Researcher: A methionine on a strand, beside helices rich in charged residues, marks this site on probable prefoldin subunit 6 from Trichinella.

The target sequence is: MGDSSKQLKERLELEILKLQNIQNDIKKQARVRQQVETQYTENHFALEELNLLTDQTVIYKMIGPVLVKHSLAEAKSTITKRLEFIDQEKKRLDDALENTKNEILTQKDKINSLQSKLSGTTAD

The starting design, a 70-residue minibinder, is: MSRRERAIIIILADLSFQKHEALRDVRIPLKRRGASDDEIARAQSRVSRYFDRLVRRVIREVEEILRRER

The two are predicted to dock like this:
């Protein structure tokens, strides 16, 4: 009966498309992870530079198109809190990447199983 | 490192973070509505151009402030 073999072929095609979507997702996740890492490096370097300054140094911040005065202590506090937030984002993204890697493995196993069934069905 | 260079580096790190927040804030609601990747990219491009203009301004504005403080 050709309907069973046709149903397996249709199912296999759908699972391959799903794999392609998951593979695109992991590529997007990796790009975001790299952007977050760049943010960490930039802010860590800025904090190192702030730590070299004296308490009397005036810092500037861009708010819209305007530079305004900003205290050294407030700038250090802001960047420190920002680095903590970025670390949490890195952990969240690393967990998501691991979950997506596991989805890829599971999907590949599902596709291999369907391919085996299709080979057996067509032999009959 | 000069006083000018250090000031610029600190300001640019803050702007870079603001830019990434703004890009995320534009992407999230568009993706939630089912917008295409092209629609999201166009919206994010407008945000990126705004921040690129601010980055180019930083050098000029820092020089103006240091001149006034002499």
């Amino acid at each position: 009966m050709g309907d069973s073999s046709k149903q397996l072929k249709e199912r296999l095609e759908l699972e391959i498309l799903k794999l392609q979507n998951i593979q695109n997702d992991i590529k997007k996740q990796a790009r975001v992870r790299q952007q977050v890492e760049t943010q960490y490096t930039e802010n860590h370097f800025a904090l190192e530079e702030l730590n070299l300054l004296t308490d009397q140094t005036v810092i500037y911040k861009m708010i819209g198109p305007v530079l305004v005065k900003h205290s050294l202590a407030e700038a250090k506090s802001t960047i420190t809190k920002r680095l903590e937030f970025i670390d949490q984002e890195k952990k969240r993204l690393d967990d998501a990447l691991e979950n997506t890697k596991n989805e890829i493995l599971t999907q590949k196993d599902k596709i291999n199983s369907l391919q085996s069934k299709l080979s057996g069905t067509t032999a009959d | 490192m000069s006083r000018r260079e250090r000031a610029i580096i600190i300001i640019l790190a803050d702007l870079s973070f603001q830019k990434h927040e703004a890009l995320r804030d534009v992407r999230i609601p568009l993706k939630r509505r089912g917008a295409s990747d092209d629609e999201i990219a166009r919206a994010q491009s407008r945000v990126s151009r705004y921040f690129d203009r601010l980055v180019r301004r930083v050098i000029r504005e820092v020089e103006e402030i240091l001149r006034r403080e002499r």

Modeller: The structures here are computed, as is every verdict on whether a change strengthens, weakens or preserves binding; nothing is measured. The binder's first helix lies across the target's helices and reaches that methionine, M62. Its second helix runs past the target's P65 loop and the strand residues Y60 and L67.

Researcher: With the start as our working design, does L to M at position 54 improve binding?

Modeller: No, predicted binding declines. The binder's L54, in the second helix, rests against the target's loop at G64 and P65. With methionine, the complex cannot be placed reliably. A compact, branched leucine may fit this loop better than a longer, more flexible chain. L54 stays.

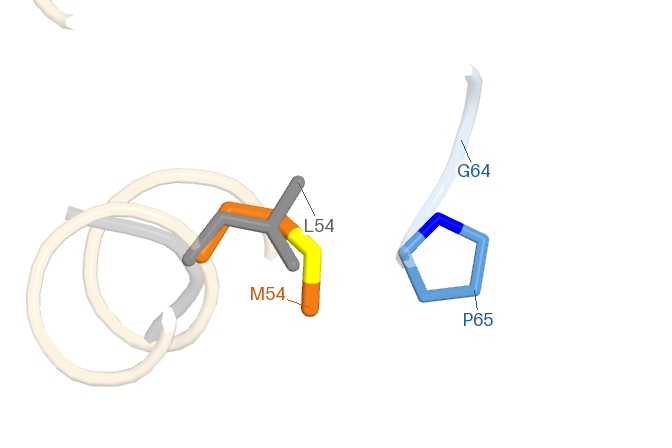
L to M at position 54 beside target G64 and P65, with the old side chain gray, the new one orange and target residues blue. In every panel, a dashed line is a polar contact in that particular model; the text follows the consensus of the predictions, so the two can differ.

Researcher: I only have budget for designs that improve binding. Does E to I at position 61 qualify?

Modeller: It doesn't; computed binding goes down sharply. The binder's E61 lies against target L67, so a hydrophobic replacement might seem suitable, but no dependable bound structure emerges. Isoleucine branches close to the backbone and may sit awkwardly at this point in the helix. The change is dropped.

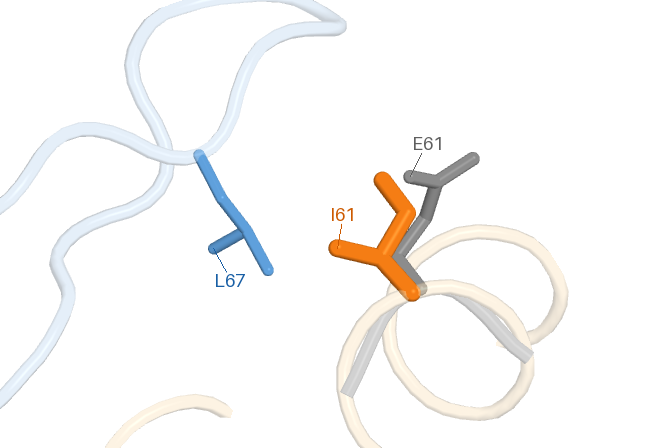
E to I at position 61, next to target L67.

Researcher: Judge A to L at position 7, D to T at position 14 and E to Q at position 61 together. Does binding drop?

Modeller: No, it is predicted to hold about steady. On the binder, L7 grazes target V58 and Y60, where alanine has no lasting contact. T14 hydrogen-bonds to target R82 in place of aspartate's salt bridge, and Q61 adds hydrogen bonds to the backbone of target P65 and L67. Losses elsewhere include binder Q18's bond to the backbone of target M62. Gains and losses may cancel, and the working design stays as it is.

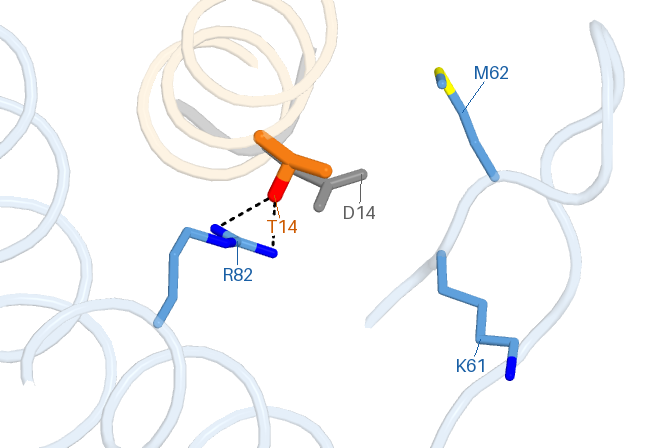
D to T at position 14, with target K61, M62 and R82.

Researcher: Evaluate H to R at position 20: better binder, worse binder or equivalent?

Modeller: A far worse binder, by prediction. The binder's H20 sits against target Q39 and hydrogen-bonds to it. Arginine can also donate hydrogen bonds, but this design has no trustworthy placement, so contacts cannot explain the loss. H20 remains.

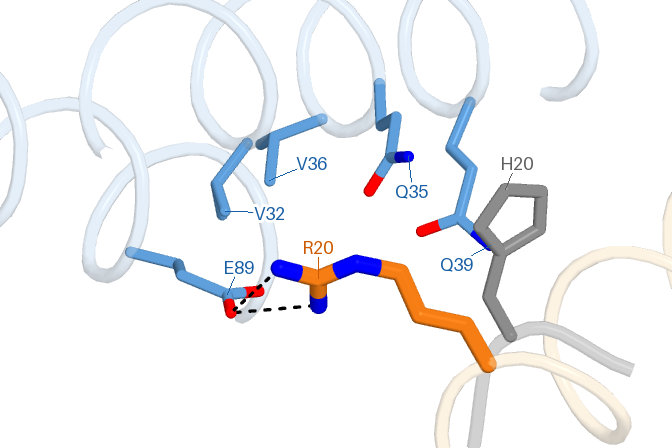
H to R at position 20, with target V32, Q35, V36, Q39 and E89.

Researcher: Classify D to T at position 14 on its own: affinity-enhancing, affinity-reducing or neutral?

Modeller: Strongly affinity-reducing, as modelled. The binder's D14 touches target K61 and pairs with the positive charge of target R82. Threonine cannot form that salt bridge, which may be why the binding mode becomes uncertain. This suggests that L7, Q61 or both compensate for it in the earlier combination. We keep D14.

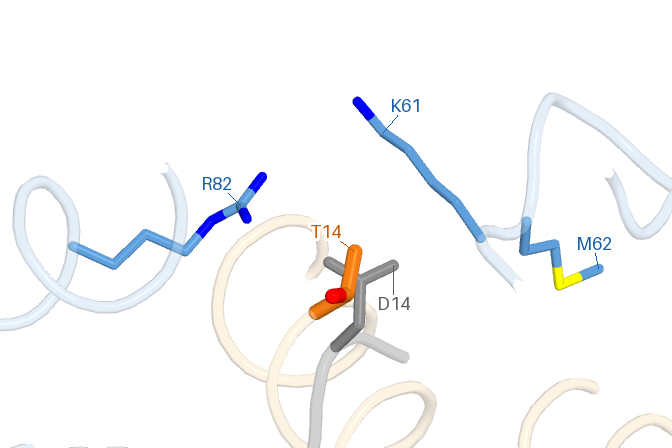
D to T at position 14, near target K61, M62 and R82.

Researcher: L to M at position 15: keep or toss?

Modeller: Toss; expected binding worsens greatly. The binder's L15 presses against target M62, and the methionine design finds no convincing position on the target. Both side chains are hydrophobic, so leucine's shape probably matters here.

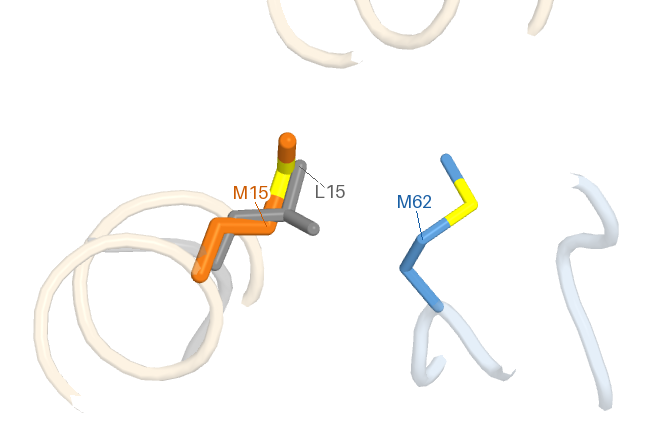
L to M at position 15, beside target M62.

Researcher: Does combining I to K at position 10, I to M at position 11 and S to N at position 16 improve on the working design?

Modeller: No, predicted binding declines steeply. Binder I10 nestles against target L50 and I59, binder I11 against Y60 and L67, and binder S16 hydrogen-bonds to Q39 and E42. The new contacts are too uncertain to describe. A charged lysine on a hydrophobic patch is a plausible cost, but no change is isolated. None is carried forward.

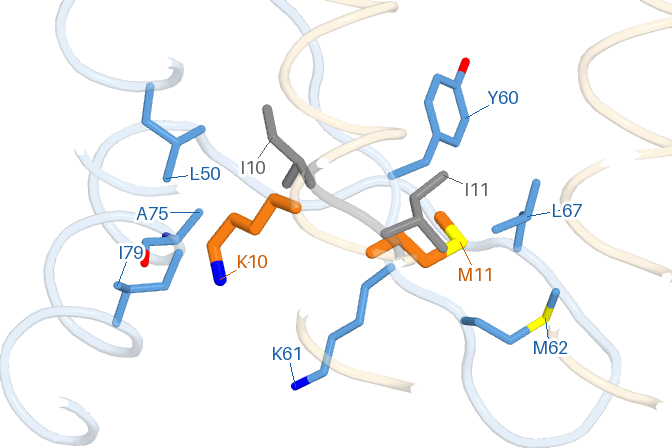
I to M at position 11 and I to K at position 10, laid onto the earlier design's pose, with target residues including L50, Y60, M62 and L67.

Researcher: Does V to T at position 62 qualify for my budget?

Modeller: It doesn't; modelled binding falls a long way. The binder's V62 only brushes target L67, and the threonine design gives no reliable complex. So light a contact hardly explains the result. A polar hydroxyl might instead disturb the binder's own packing. V62 stays.

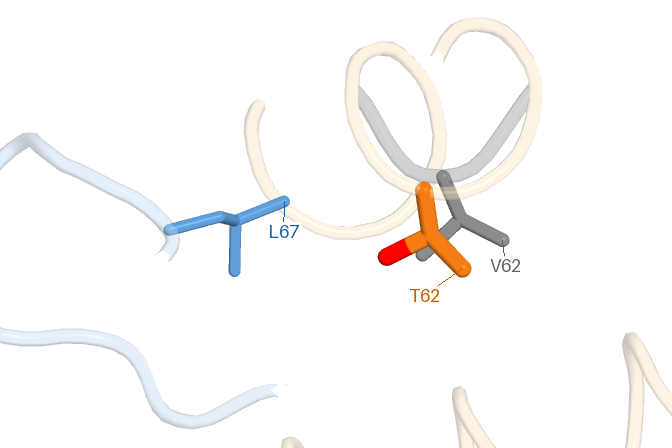
V to T at position 62, near target L67.

Researcher: Judge S to R at position 16, H to R at position 20 and E to Q at position 61. Does binding drop?

Modeller: No, predicted binding climbs, and this becomes the working design. Binder R16 trades serine's side-chain hydrogen bonds for a salt bridge with target E42. Binder R20 preserves histidine's contacts with target Q39 and also pairs with E89. Binder Q61 again bonds to the backbone of target P65 and L67, while binder Q18 loses its bond to M62.

Long, positive side chains suit these glutamates, and glutamine can donate hydrogen bonds where glutamate cannot. Yet R20 alone fares far worse, so its effect depends on its company, and no single change earns the credit.

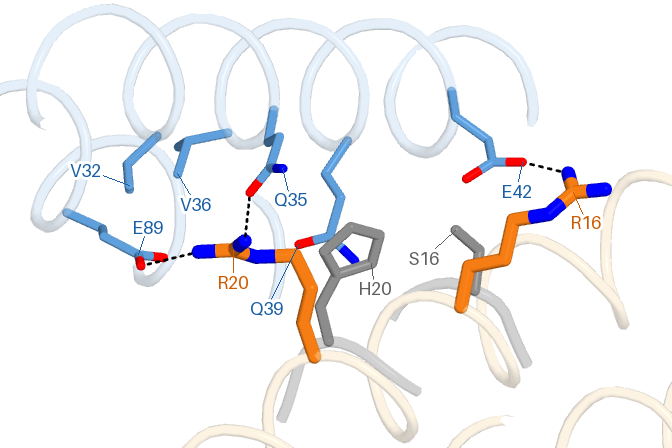
H to R at position 20 and S to R at position 16, with target residues including Q39, E42 and E89.

Researcher: Evaluate I to F at position 11, L to F at position 54 and V to L at position 58: better, worse or equivalent?

Modeller: A much worse binder, as computed. In the working design, I11 meets target Y60 and L67, L54 meets target M62 and P65, and V58 also meets M62. Every replacement is bulkier, and no clear docking arrangement results. Crowding is a reasonable inference, though I cannot say where. All three are discarded.

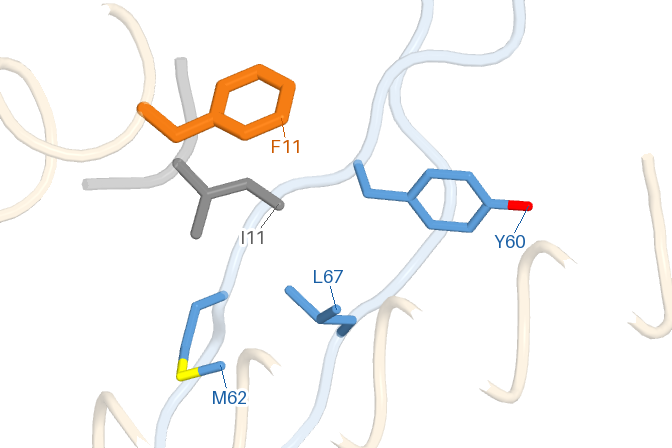
I to F at position 11, laid onto the earlier design's pose, with target Y60, M62 and L67.

Researcher: How would you classify I to V at position 65?

Modeller: Affinity-enhancing in the prediction, so V65 joins the working design. Like isoleucine, it lies against target Y60 and L67, with one carbon fewer. Binder Q61 even loses its hydrogen bond to the L67 backbone, so the contacts do not explain the gain.

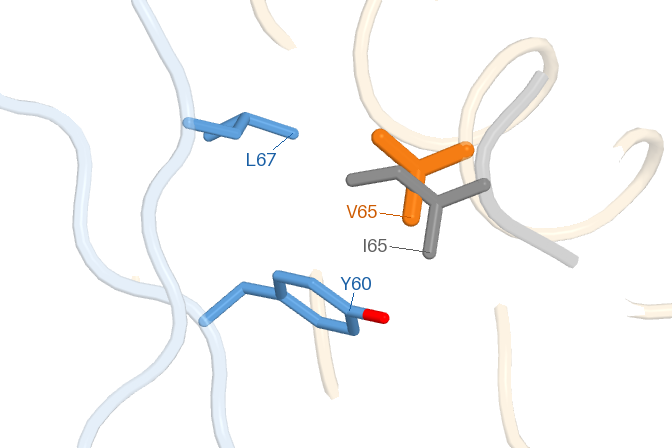
I to V at position 65, beside target Y60 and L67.

Researcher: V to A at position 58: keep or toss?

Modeller: Keep; computed binding improves, and the working design takes A58. Alanine still touches target M62, as valine does. Binder R57 gains a hydrogen bond to the backbone of target P65, and binder Q61 regains its bond to L67. A smaller, helix-friendly residue may let the second helix settle against that stretch of backbone.

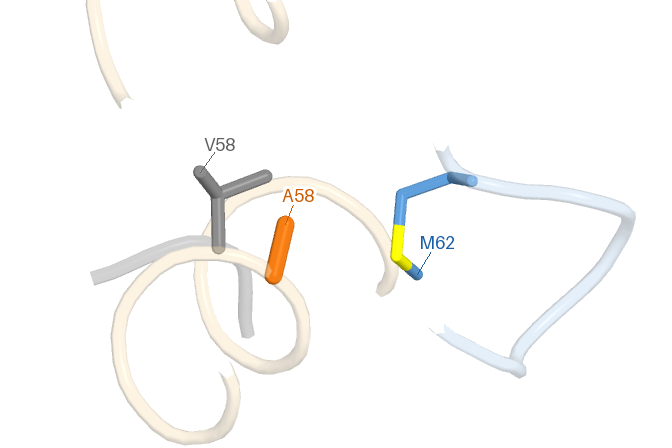
V to A at position 58, next to target M62.

Researcher: Is binding improved by R to P at position 6, L to I at position 54 and V to A at position 65?

Modeller: No, it is predicted to decline severely. Binder I54 still meets target P65, and binder A65 still meets Y60. Binder P6 retains contact with target L53 but lacks arginine's salt bridge to E49. Binder M1 also leaves target F45 and E49, and binder Q61 loses its bond to P65. Proline could distort the start of the helix, though the other changes may share the blame. The working design is unchanged.

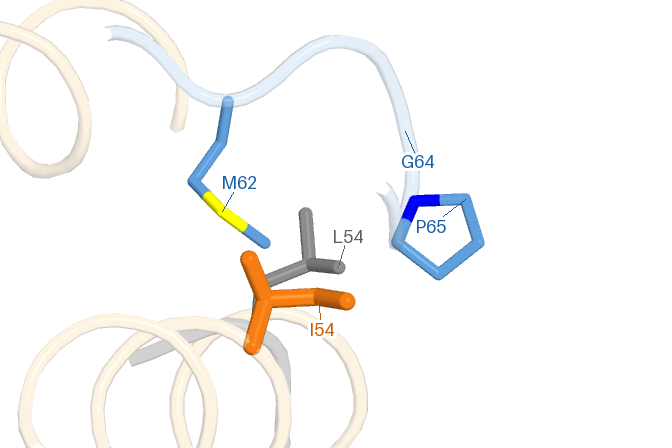
L to I at position 54, with target M62, G64 and P65.

Researcher: Does Q to L at position 61 earn a place in the budget?

Modeller: It doesn't; expected binding is roughly flat. Leucine gives up the hydrogen bonds to the backbone of target P65 and L67, but stays against L67 and adds contact with M62. Hydrophobic packing may offset the lost bonds. Isoleucine's poor showing here could therefore reflect shape, although the surrounding sequence differs too. Q61 stays.

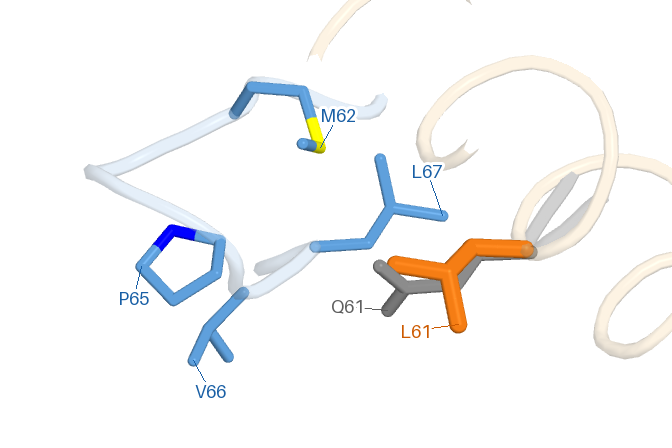
Q to L at position 61, with target M62, P65, V66 and L67.

Researcher: Judge A to L at position 7, I to L at position 9 and E to Q at position 21. Does binding drop?

Modeller: No, modelled binding rises, and all three enter the working design. Binder L7 reaches target I59 and Y60, which alanine does not steadily touch. Binder L9 keeps isoleucine's contacts with target F45 and A46 and adds E49. Binder Q21 rests on target F85 as glutamate does, without the charge. Broader packing may outweigh losses such as binder E69's hydrogen bond to target Y60, but the contributions cannot be separated.

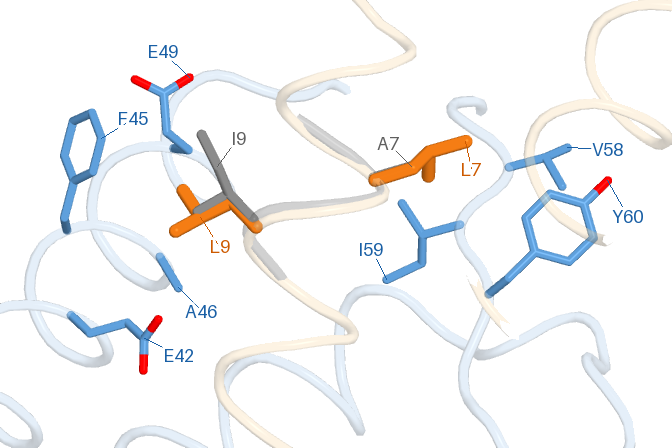
I to L at position 9 and A to L at position 7, with target residues including F45, A46, E49, I59 and Y60.

Researcher: Evaluate R to K at position 3, I to K at position 10 and R to Y at position 16: better, worse or equivalent?

Modeller: Predicted to be a far worse binder. Binder R3 hydrogen-bonds to the backbone of target V58, binder I10 touches L50, and binder R16 pairs with E42. With the replacements, the bound arrangement is unresolved. Removing a salt bridge and putting charge against a leucine could both hurt, but neither is tested alone. None is adopted.

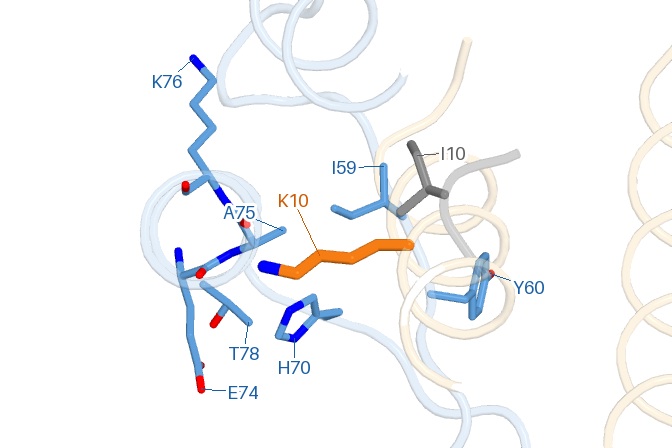
I to K at position 10, laid onto the earlier design's pose, with target residues including I59, Y60, H70 and E74.

Researcher: Which design is best overall?

Modeller: The working design as it now stands, carrying L7, L9, R16, R20, Q21, A58, Q61 and V65. It is predicted to bind far better than the start, with a confidently modelled interface.

Its sequence is: MSRRERLILIILADLRFQKRQALRDVRIPLKRRGASDDEIARAQSRVSRYFDRLVRRAIRQVEEVLRRER

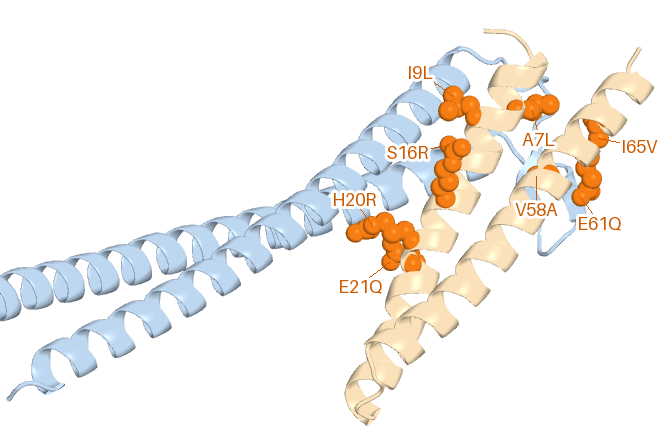
The whole final complex, with the target pale blue, the binder pale orange and side chains that differ from the start as orange spheres.

Researcher: What does this target want from a binder?

Modeller: Along the binder's first helix, the predictions favor complementary charges: R6, R16 and R20 facing target E49, E42 and E89, and D14 facing target R82. The arginines at 16 and 20 are supported only as a set with Q61. Hydrophobic binder residues cover the surface around them: L7 on target I59 and Y60, L9 on F45 and A46, I10 on L50, I11 on Y60 and L67, L15 on M62, and F17 on F85 and I86.

On the second helix, they favor modest size: alanine at 58 against target M62, valine at 65 against Y60, and leucine at 54 against P65. Position 61 accepts glutamine for backbone hydrogen bonds or leucine for packing.

As single changes, they disfavor methionine at 15 or 54, threonine at 14 or 62, isoleucine at 61 and an unaccompanied arginine at 20. Lysine at 10, proline at 6 and extra bulk at 11, 54 and 58 also look best avoided, though that evidence comes only from combined changes.